# Reading the interface between a minibinder and an ArsR-type protein

The target was a bacterial protein containing an ArsR-type helix-turn-helix domain, a fold common in DNA-binding regulators.

Target sequence: MIEQHALQMNSVFHALGDATRRQMLRDLAGGERTVSELAGPFSISLAAASKHIKVLEGAGMIRREVRGRTHHCRLEPAPLASAHEWLGFYERFWTDRLDALEQLLREEDEKTKP

The site lay on helices near the two ends of this sequence. It included an aromatic, largely nonpolar surface around Phe13, Trp86, Tyr90 and Trp94, and an acidic stretch from Asp99 to Asp109. The binder, 67 residues long, met it with two helices joined by a short loop.

Starting binder: SKARAERRKAAILELAGKLLGESASEVKKQFGLDDEAFDFVLSYLSSSLMKIVEKRFKEIEEEEAND

Structure prediction before any mutation:
Amino acid sequence: MIEQHALQMNSVFHALGDATRRQMLRDLAGGERTVSELAGPFSISLAAASKHIKVLEGAGMIRREVRGRTHHCRLEPAPLASAHEWLGFYERFWTDRLDALEQLLREEDEKTKP
Amino acid sequence: SKARAERRKAAILELAGKLLGESASEVKKQFGLDDEAFDFVLSYLSSSLMKIVEKRFKEIEEEEAND
Repeated sequence: MIEQHALQMNSVFHALGDATRRQMLRDLAGGERTVSELAGPFSISLAAASKHIKVLEGAGMIRREVRGRTHHCRLEPAPLASAHEWLGFYERFWTDRLDALEQLLREEDEKTKP
Repeated sequence: SKARAERRKAAILELAGKLLGESASEVKKQFGLDDEAFDFVLSYLSSSLMKIVEKRFKEIEEEEAND
């Protein structure tokens, strides 16, 4: 449904709105990490880090796996790829509009050329 | 022609500003973005559009240099 896709994309964009969550995703691009390892670089409580991780997991951007007593997080790249592709529509739209403007300006310059 | 190049750049900037505003508004409405998500999307769209504008300015400058 269109509404389900919009809600999924809103969750992805919401997750990306926080700088800590963006850095967590960059760290995971470098490899799988435990919850402790993912939280460690930040000056925040483990509870605050866990809340960020739950937001990322809820948006489908990471996957959590339990191995023994530890939780491992790894990046799920598909939602980011979808967001990037969706925003890429605007790049194509802008390019088309700017091309049309420049064509008109060139035609106008040719009519007024000495 | 320096004057024609500057006119083209000004026109591009004006259109880019309108496109950014329209695009950001459409995305906010379509996805019901909260302020945090909207700020991120606006920053992304703005940066992306400015890269496109800068590339076109470079092309215009190269054309003028060959004139």

None of these binders was made or tested; all structures and binding effects were predicted. Each step mutated the baseline, meaning the best binder up to that point, and was compared with it.

## Step 1: F31I

The F31I change was predicted to be neutral for binding. At the end of the binder's first helix, Phe31 had rested against the target's Ala6, Met9, Phe13 and Trp86. Isoleucine lost Met9 but kept the rest, suggesting that a smaller nonpolar side chain could cover this patch adequately. The baseline kept Phe31.

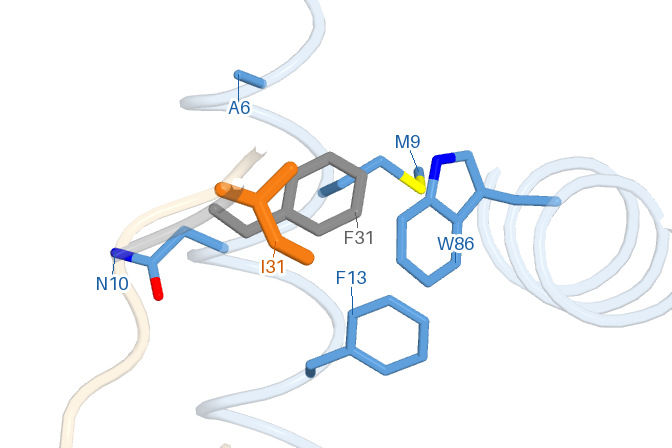
F31I beside target Ala6, Met9, Phe13 and Trp86, with the old side chain in gray, the new one in orange and target residues in blue. Each close-up shows one of several predicted models, with close polar atoms joined by dashes; the text goes by what most predictions agree on, which may be fewer bonds.

## Step 2: E36V

Relative to the baseline, E36V made a better predicted binder. Early in the binder's second helix, Glu36 had lain against the target's Gly17, whereas valine leaned on His14. A nonpolar side chain may have suited the face of the histidine ring, and it spared the binder the cost of partly shielding a charge from water. E36V was carried forward.

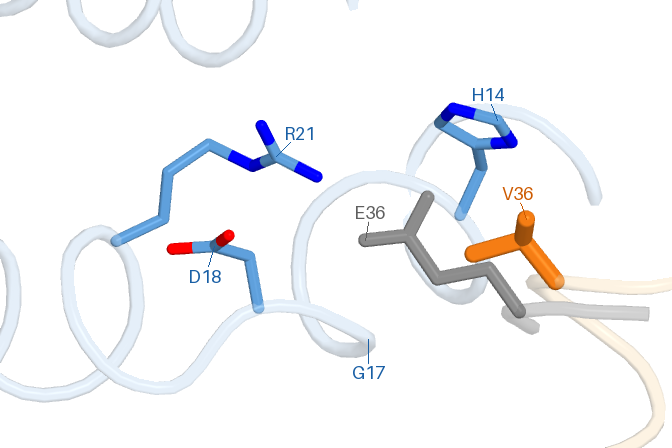
E36V with target His14, Gly17, Asp18 and Arg21.

## Step 3: L45V

The sequence containing L45V was expected to bind more loosely. Leu45, in the binder's second helix, had reached the target's Leu87 and Trp94, while valine touched only Trp94. Being shorter, it probably filled this nonpolar space less well, and it is also less suited to a helix. Leu45 stayed.

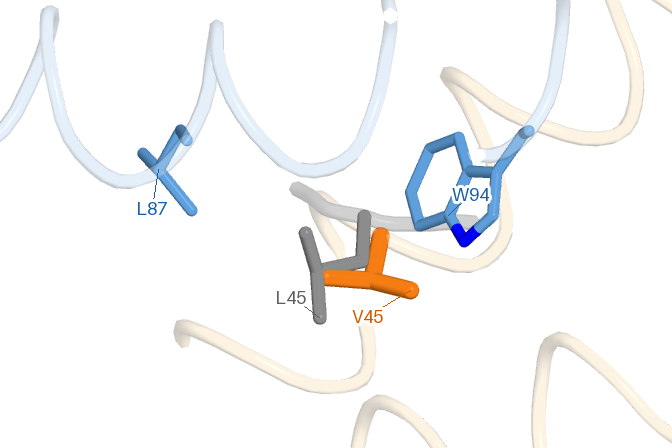
L45V with target Leu87 and Trp94.

## Step 4: R7K+L45G+L49Q

Our model suggested that R7K+L45G+L49Q severely hindered recognition of the target. Arg7, in the binder's first helix, had formed salt bridges with target Glu108 and Asp109. In the second helix, Leu45 and Leu49 had both pressed on target Trp94.

The variant could not be placed reliably on the target, so its contacts were unknown. Removing one leucine side chain and making the other polar was a plausible cause, but no single mutation could be blamed. The set was dropped.

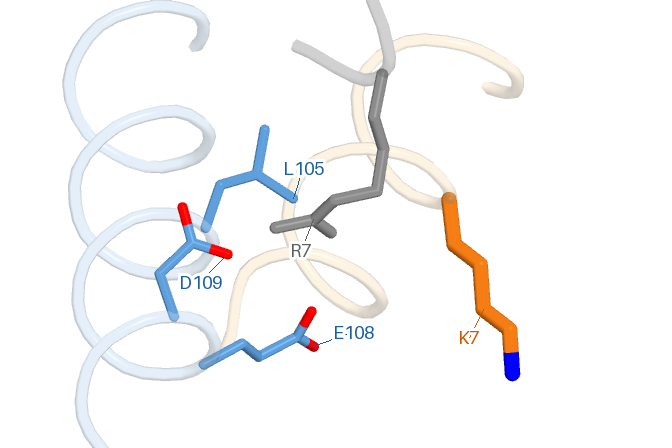
R7K with target Leu105, Glu108 and Asp109, the variant overlaid on the earlier design's pose.

## Step 5: A11K

The A11K change had little effect on predicted binding. Ala11, in the binder's first helix, had only grazed target Leu101 and Leu105. Lysine lay against Leu105, presumably using its hydrocarbon stem, while the binder's Arg8 lost a salt bridge to target Glu102. Gain and loss may have cancelled, and Ala11 remained.

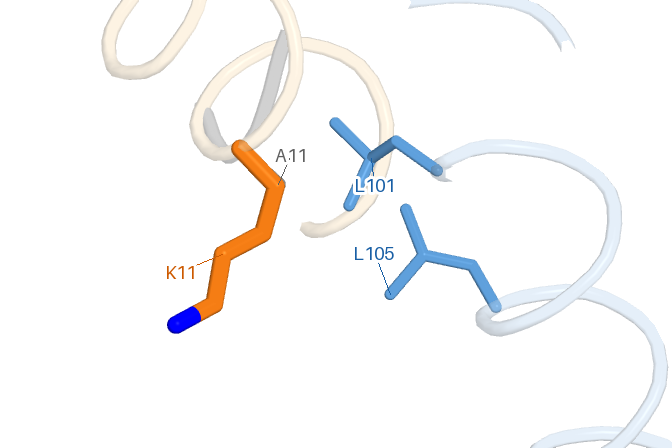
A11K with target Leu101 and Leu105.

## Step 6: R4Q+L15Y+E64A

R4Q+L15Y+E64A improved on the baseline as a predicted binder. Near the start of the binder, Gln4 gave up the arginine's salt bridge to target Asp109 but still touched it and kept a hydrogen bond to Thr112. Further along that helix, Tyr15 retained the leucine's contacts with target Arg97 and Leu101, though not Leu98. Position 64, late in the second helix, had no lasting contact either way.

Neighboring binder residues shifted too. Leu19 traded target Phe93 for Leu98, Ala11 settled against Leu105, and Arg8 switched its salt bridge from Glu102 to Asp109. Better overall packing may have explained the gain, but the credit could not be divided. All three mutations entered the baseline.

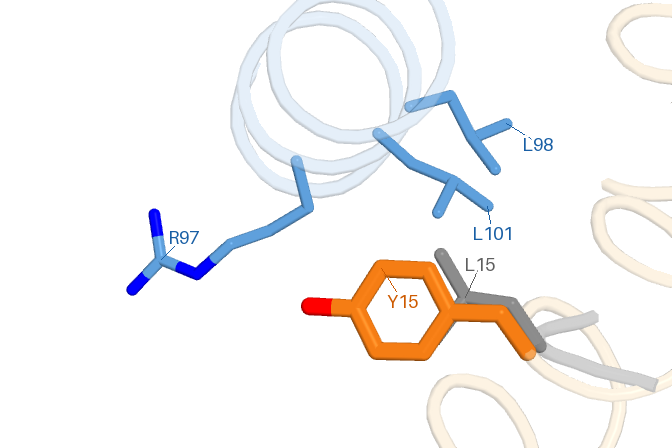
L15Y with target Arg97, Leu98 and Leu101.

## Step 7: V27T

With V27T, the binder was predicted to hold the target more tightly. Val27, late in the first helix, had touched target Tyr90. Threonine, similar in shape but carrying a hydroxyl, instead packed against Trp86 and formed a hydrogen bond with it.

The binder's Val41 and Leu45 also gained contact with Trp86, and Leu19 regained Phe93, although Gln30 left Trp86 and Leu45 left Leu87. A small polar group seemed to suit this tryptophan, whose ring offers both a nonpolar face and a hydrogen-bond donor. V27T was kept.

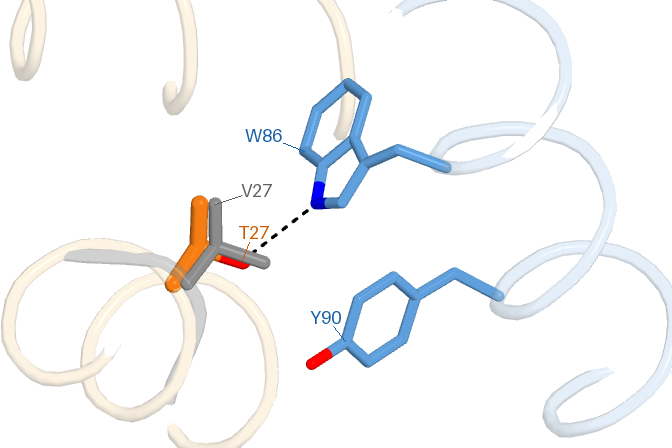
V27T with target Trp86 and Tyr90.

## Step 8: V36L

Our model suggested that V36L left recognition essentially unchanged. Leucine preserved the valine's contact with target His14 and extended to Gly17. The extra reach brought no evident benefit, so valine was apparently large enough, and it stayed.

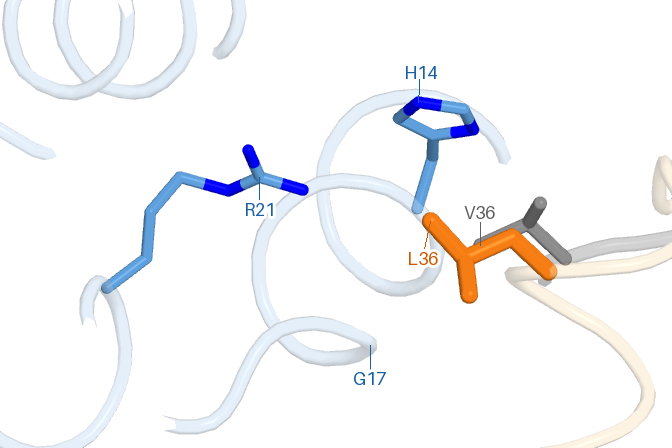
V36L with target His14, Gly17 and Arg21.

## Step 9: E26S

The E26S change was computed to be neutral. Glutamate and serine at this first-helix position both merely brushed target Tyr90, which probably left little to gain or lose. Elsewhere, the binder's Arg8 lost contact with target Arg106. The baseline was unchanged.

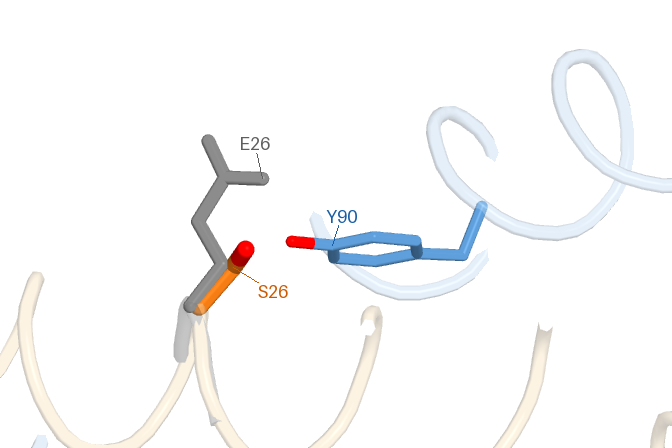
E26S with target Tyr90.

## Step 10: R8K

Compared with the baseline, R8K gave an equivalent predicted binder. Arg8, in the first helix, had touched target Leu105 and Arg106, bringing two positive charges close together. Lysine kept Leu105, left Arg106 and formed a salt bridge with Asp109. That looked like better electrostatics, but exposed salt bridges often add little because water competes for both partners. Arg8 was retained.

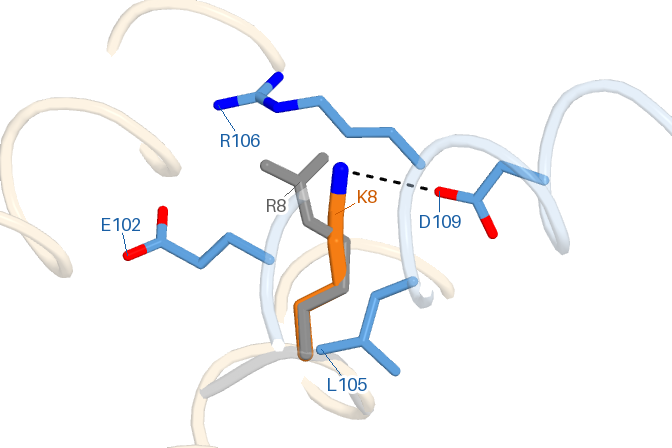
R8K with target Glu102, Leu105, Arg106 and Asp109.

## Step 11: R8Y+E26F+V36E

The sequence containing R8Y+E26F+V36E was predicted to bind far more loosely. Tyr8 kept the contacts with target Leu105 and Arg106 and added a hydrogen bond to Asp109. Phe26, like the glutamate, scarcely reached Tyr90. Glu36 stayed on target His14 and gained a salt bridge to Arg21.

New hydrogen bonds appeared elsewhere, but the binder's Arg7 lost its salt bridge to target Glu108 and its hydrogen bond to the Leu105 backbone. Undoing step 2 probably contributed, though the contacts did not clearly explain so large a drop. None of these mutations was kept.

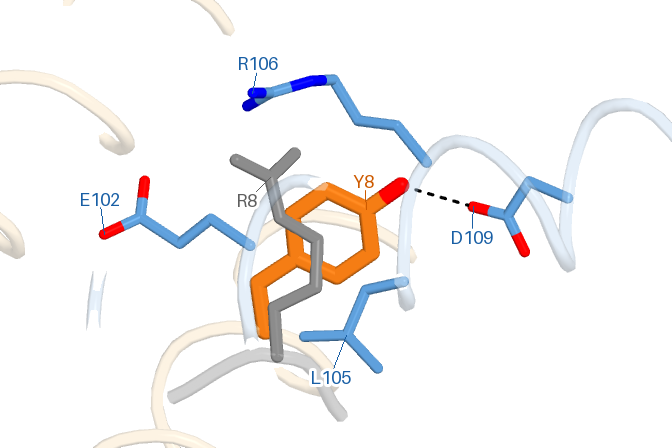
R8Y with target Glu102, Leu105, Arg106 and Asp109.

## Step 12: Q4N

Our model indicated that Q4N made little difference to recognition. The shorter asparagine still touched target Asp109, although the binder's Arg7 lost its hydrogen bond to the Leu105 backbone. Side-chain length seemed unimportant at this end of the interface, and Gln4 stayed.

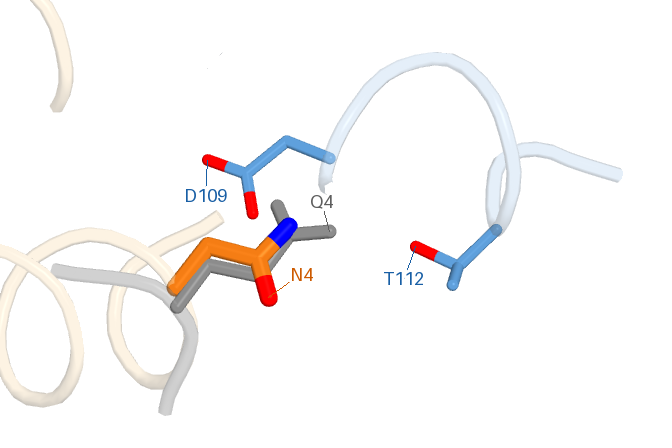
Q4N with target Asp109 and Thr112.

## Step 13: L19T+L33I+D34E

The L19T+L33I+D34E change badly hurt predicted binding. In the binder's first helix, Leu19 had nestled among target Phe93, Trp94, Arg97 and Leu98; threonine reached only Trp94. In the loop, Leu33 had touched target Asn10, and Asp34 had hydrogen-bonded to Asn10 and His14. Neither replacement held a stable contact.

The binder's Thr27 also lost its hydrogen bond to Trp86, and a few new contacts elsewhere evidently did not compensate. Either the thinner packing or the detached loop could have been responsible. The set was discarded.

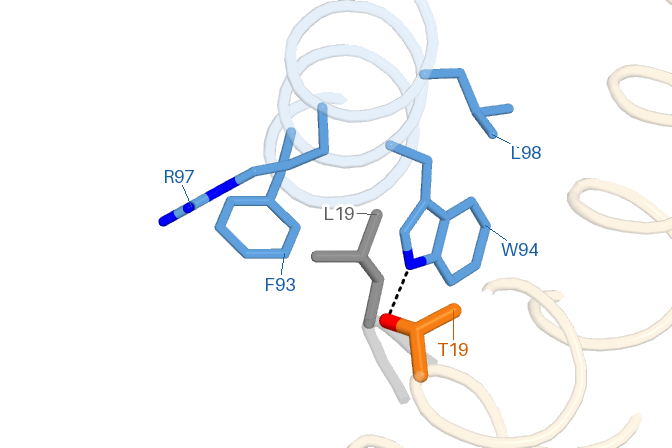
L19T with target Phe93, Trp94, Arg97 and Leu98.

## Step 14: V36G

Relative to the baseline, V36G made a much poorer predicted binder. Valine had rested on target His14, which glycine hardly touched. Glycine's flexibility may also have loosened the start of the second helix. Together with the glutamate and leucine results, this suggested a preference for a nonpolar side chain long enough to reach the histidine. Val36 remained.

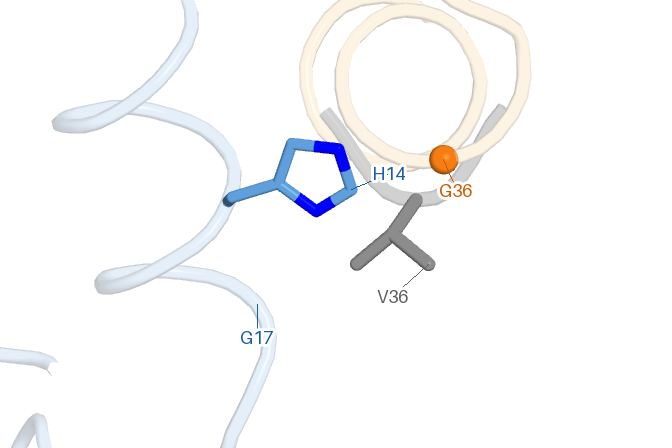
V36G with target His14 and Gly17.

## Step 15: A37I

The binder carrying A37I was expected to bind much more weakly. Alanine and isoleucine at this second-helix position both touched target Phe13 and His14, but the neighboring loop changed its contacts. The binder's Asp34 lost its hydrogen bonds to Asn10 and His14, while the backbone of Phe31 and Gly32 bonded to Asn10 instead. The added bulk probably displaced the loop from a better arrangement. Ala37 stayed.

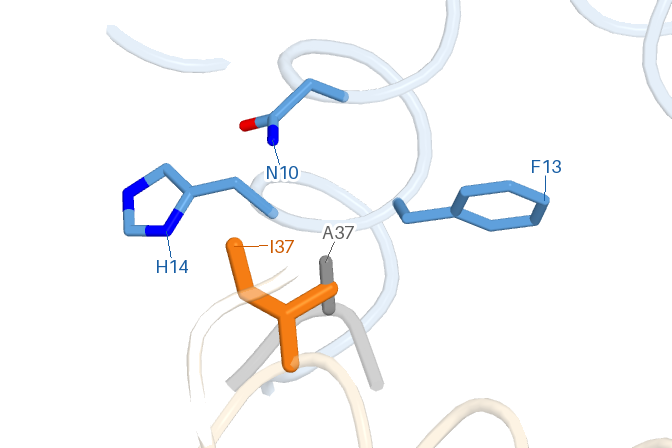
A37I with target Asn10, Phe13 and His14.

## Step 16: Q4E

Our model suggested that Q4E did not appreciably affect recognition. Glutamate touched target Asp109 as glutamine had, now with like charges side by side, and the binder's Arg7 again lost its bond to the Leu105 backbone. Surrounding water may have softened the repulsion. Gln4 was retained.

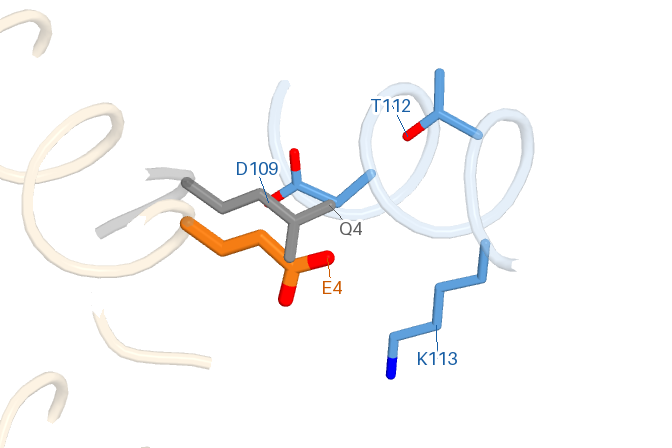
Q4E with target Asp109, Thr112 and Lys113.

## Step 17: F31Y

The F31Y change was neutral for predicted binding. Tyrosine kept the contacts with target Ala6, Met9 and Phe13 but lost Trp86. As with isoleucine, covering most of the patch appeared to be sufficient. The baseline kept Phe31.

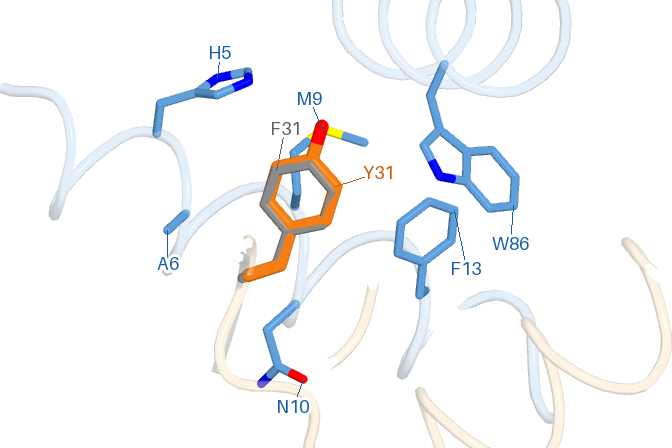
F31Y with target Ala6, Met9, Phe13 and Trp86.

## Step 18: R7Q+G32P+R56W

Against the baseline, R7Q+G32P+R56W gave a far poorer predicted binder. Gln7 had no stable contact, forfeiting the arginine's links to target Leu105, Glu108 and Asp109. In the loop, Gly32 had grazed target Asn10, while proline touched Ala6.

In the second helix, Arg56 had formed salt bridges with target Asp99 and Glu102, touched Leu98 and bonded to the Thr95 backbone. Tryptophan still touched both acids and hydrogen-bonded to Asp99, but offered no charge. The binder's Thr27 also lost its bond to Trp86, while new polar contacts formed elsewhere. Removing positive charges from an acidic surface was a likely cause, though proline may also have strained the loop. The set was dropped.

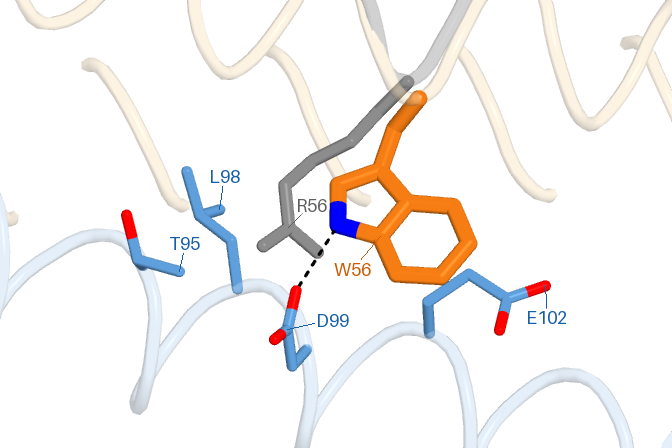
R56W with target Thr95, Leu98, Asp99 and Glu102.

## The final design

The best design was the baseline from step 7, carrying R4Q+L15Y+V27T+E36V+E64A. It was predicted to bind far better than the starting design, and its interface was modelled with confidence.

Final binder: SKAQAERRKAAILEYAGKLLGESASETKKQFGLDDVAFDFVLSYLSSSLMKIVEKRFKEIEEEAAND

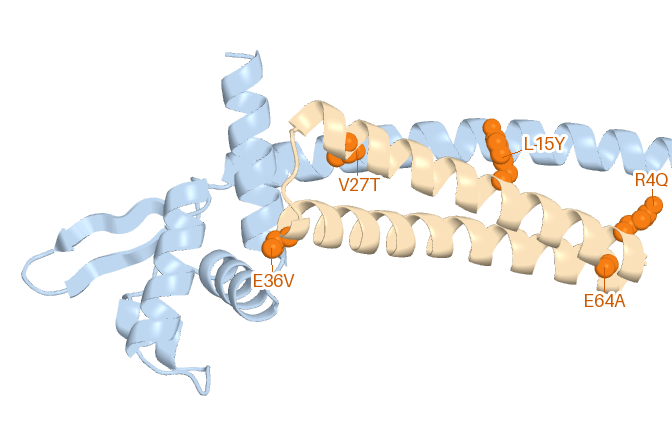
The final complex, with the target in pale blue, the binder in pale orange and side chains that differ from the start as orange spheres.

## What this target wants

The predictions favored nonpolar packing around target Trp94, supplied by the binder's Leu19, Leu45 and Leu49. The evidence was clearest for Leu45, where even valine fell short; the other two were changed only in combinations. Beside target Trp86, they favored threonine at binder position 27, which could both pack and hydrogen-bond.

Around target Asn10, Phe13 and His14, they favored a small alanine at binder position 37, valine or leucine at 36, and a loop held by Asp34's hydrogen bonds. Position 31 accepted phenylalanine, isoleucine or tyrosine.

Along the target's acidic stretch, the favored design kept the binder's Arg7 and Arg56, with Tyr15 against target Arg97 and Leu101, though none was tested alone. Binder positions 4, 8, 11 and 26 tolerated the single mutations tried.

The predictions argued against shrinking the central leucines, placing glycine or glutamate at 36, crowding position 37 and, more tentatively, removing the arginines that paired with the target's acids.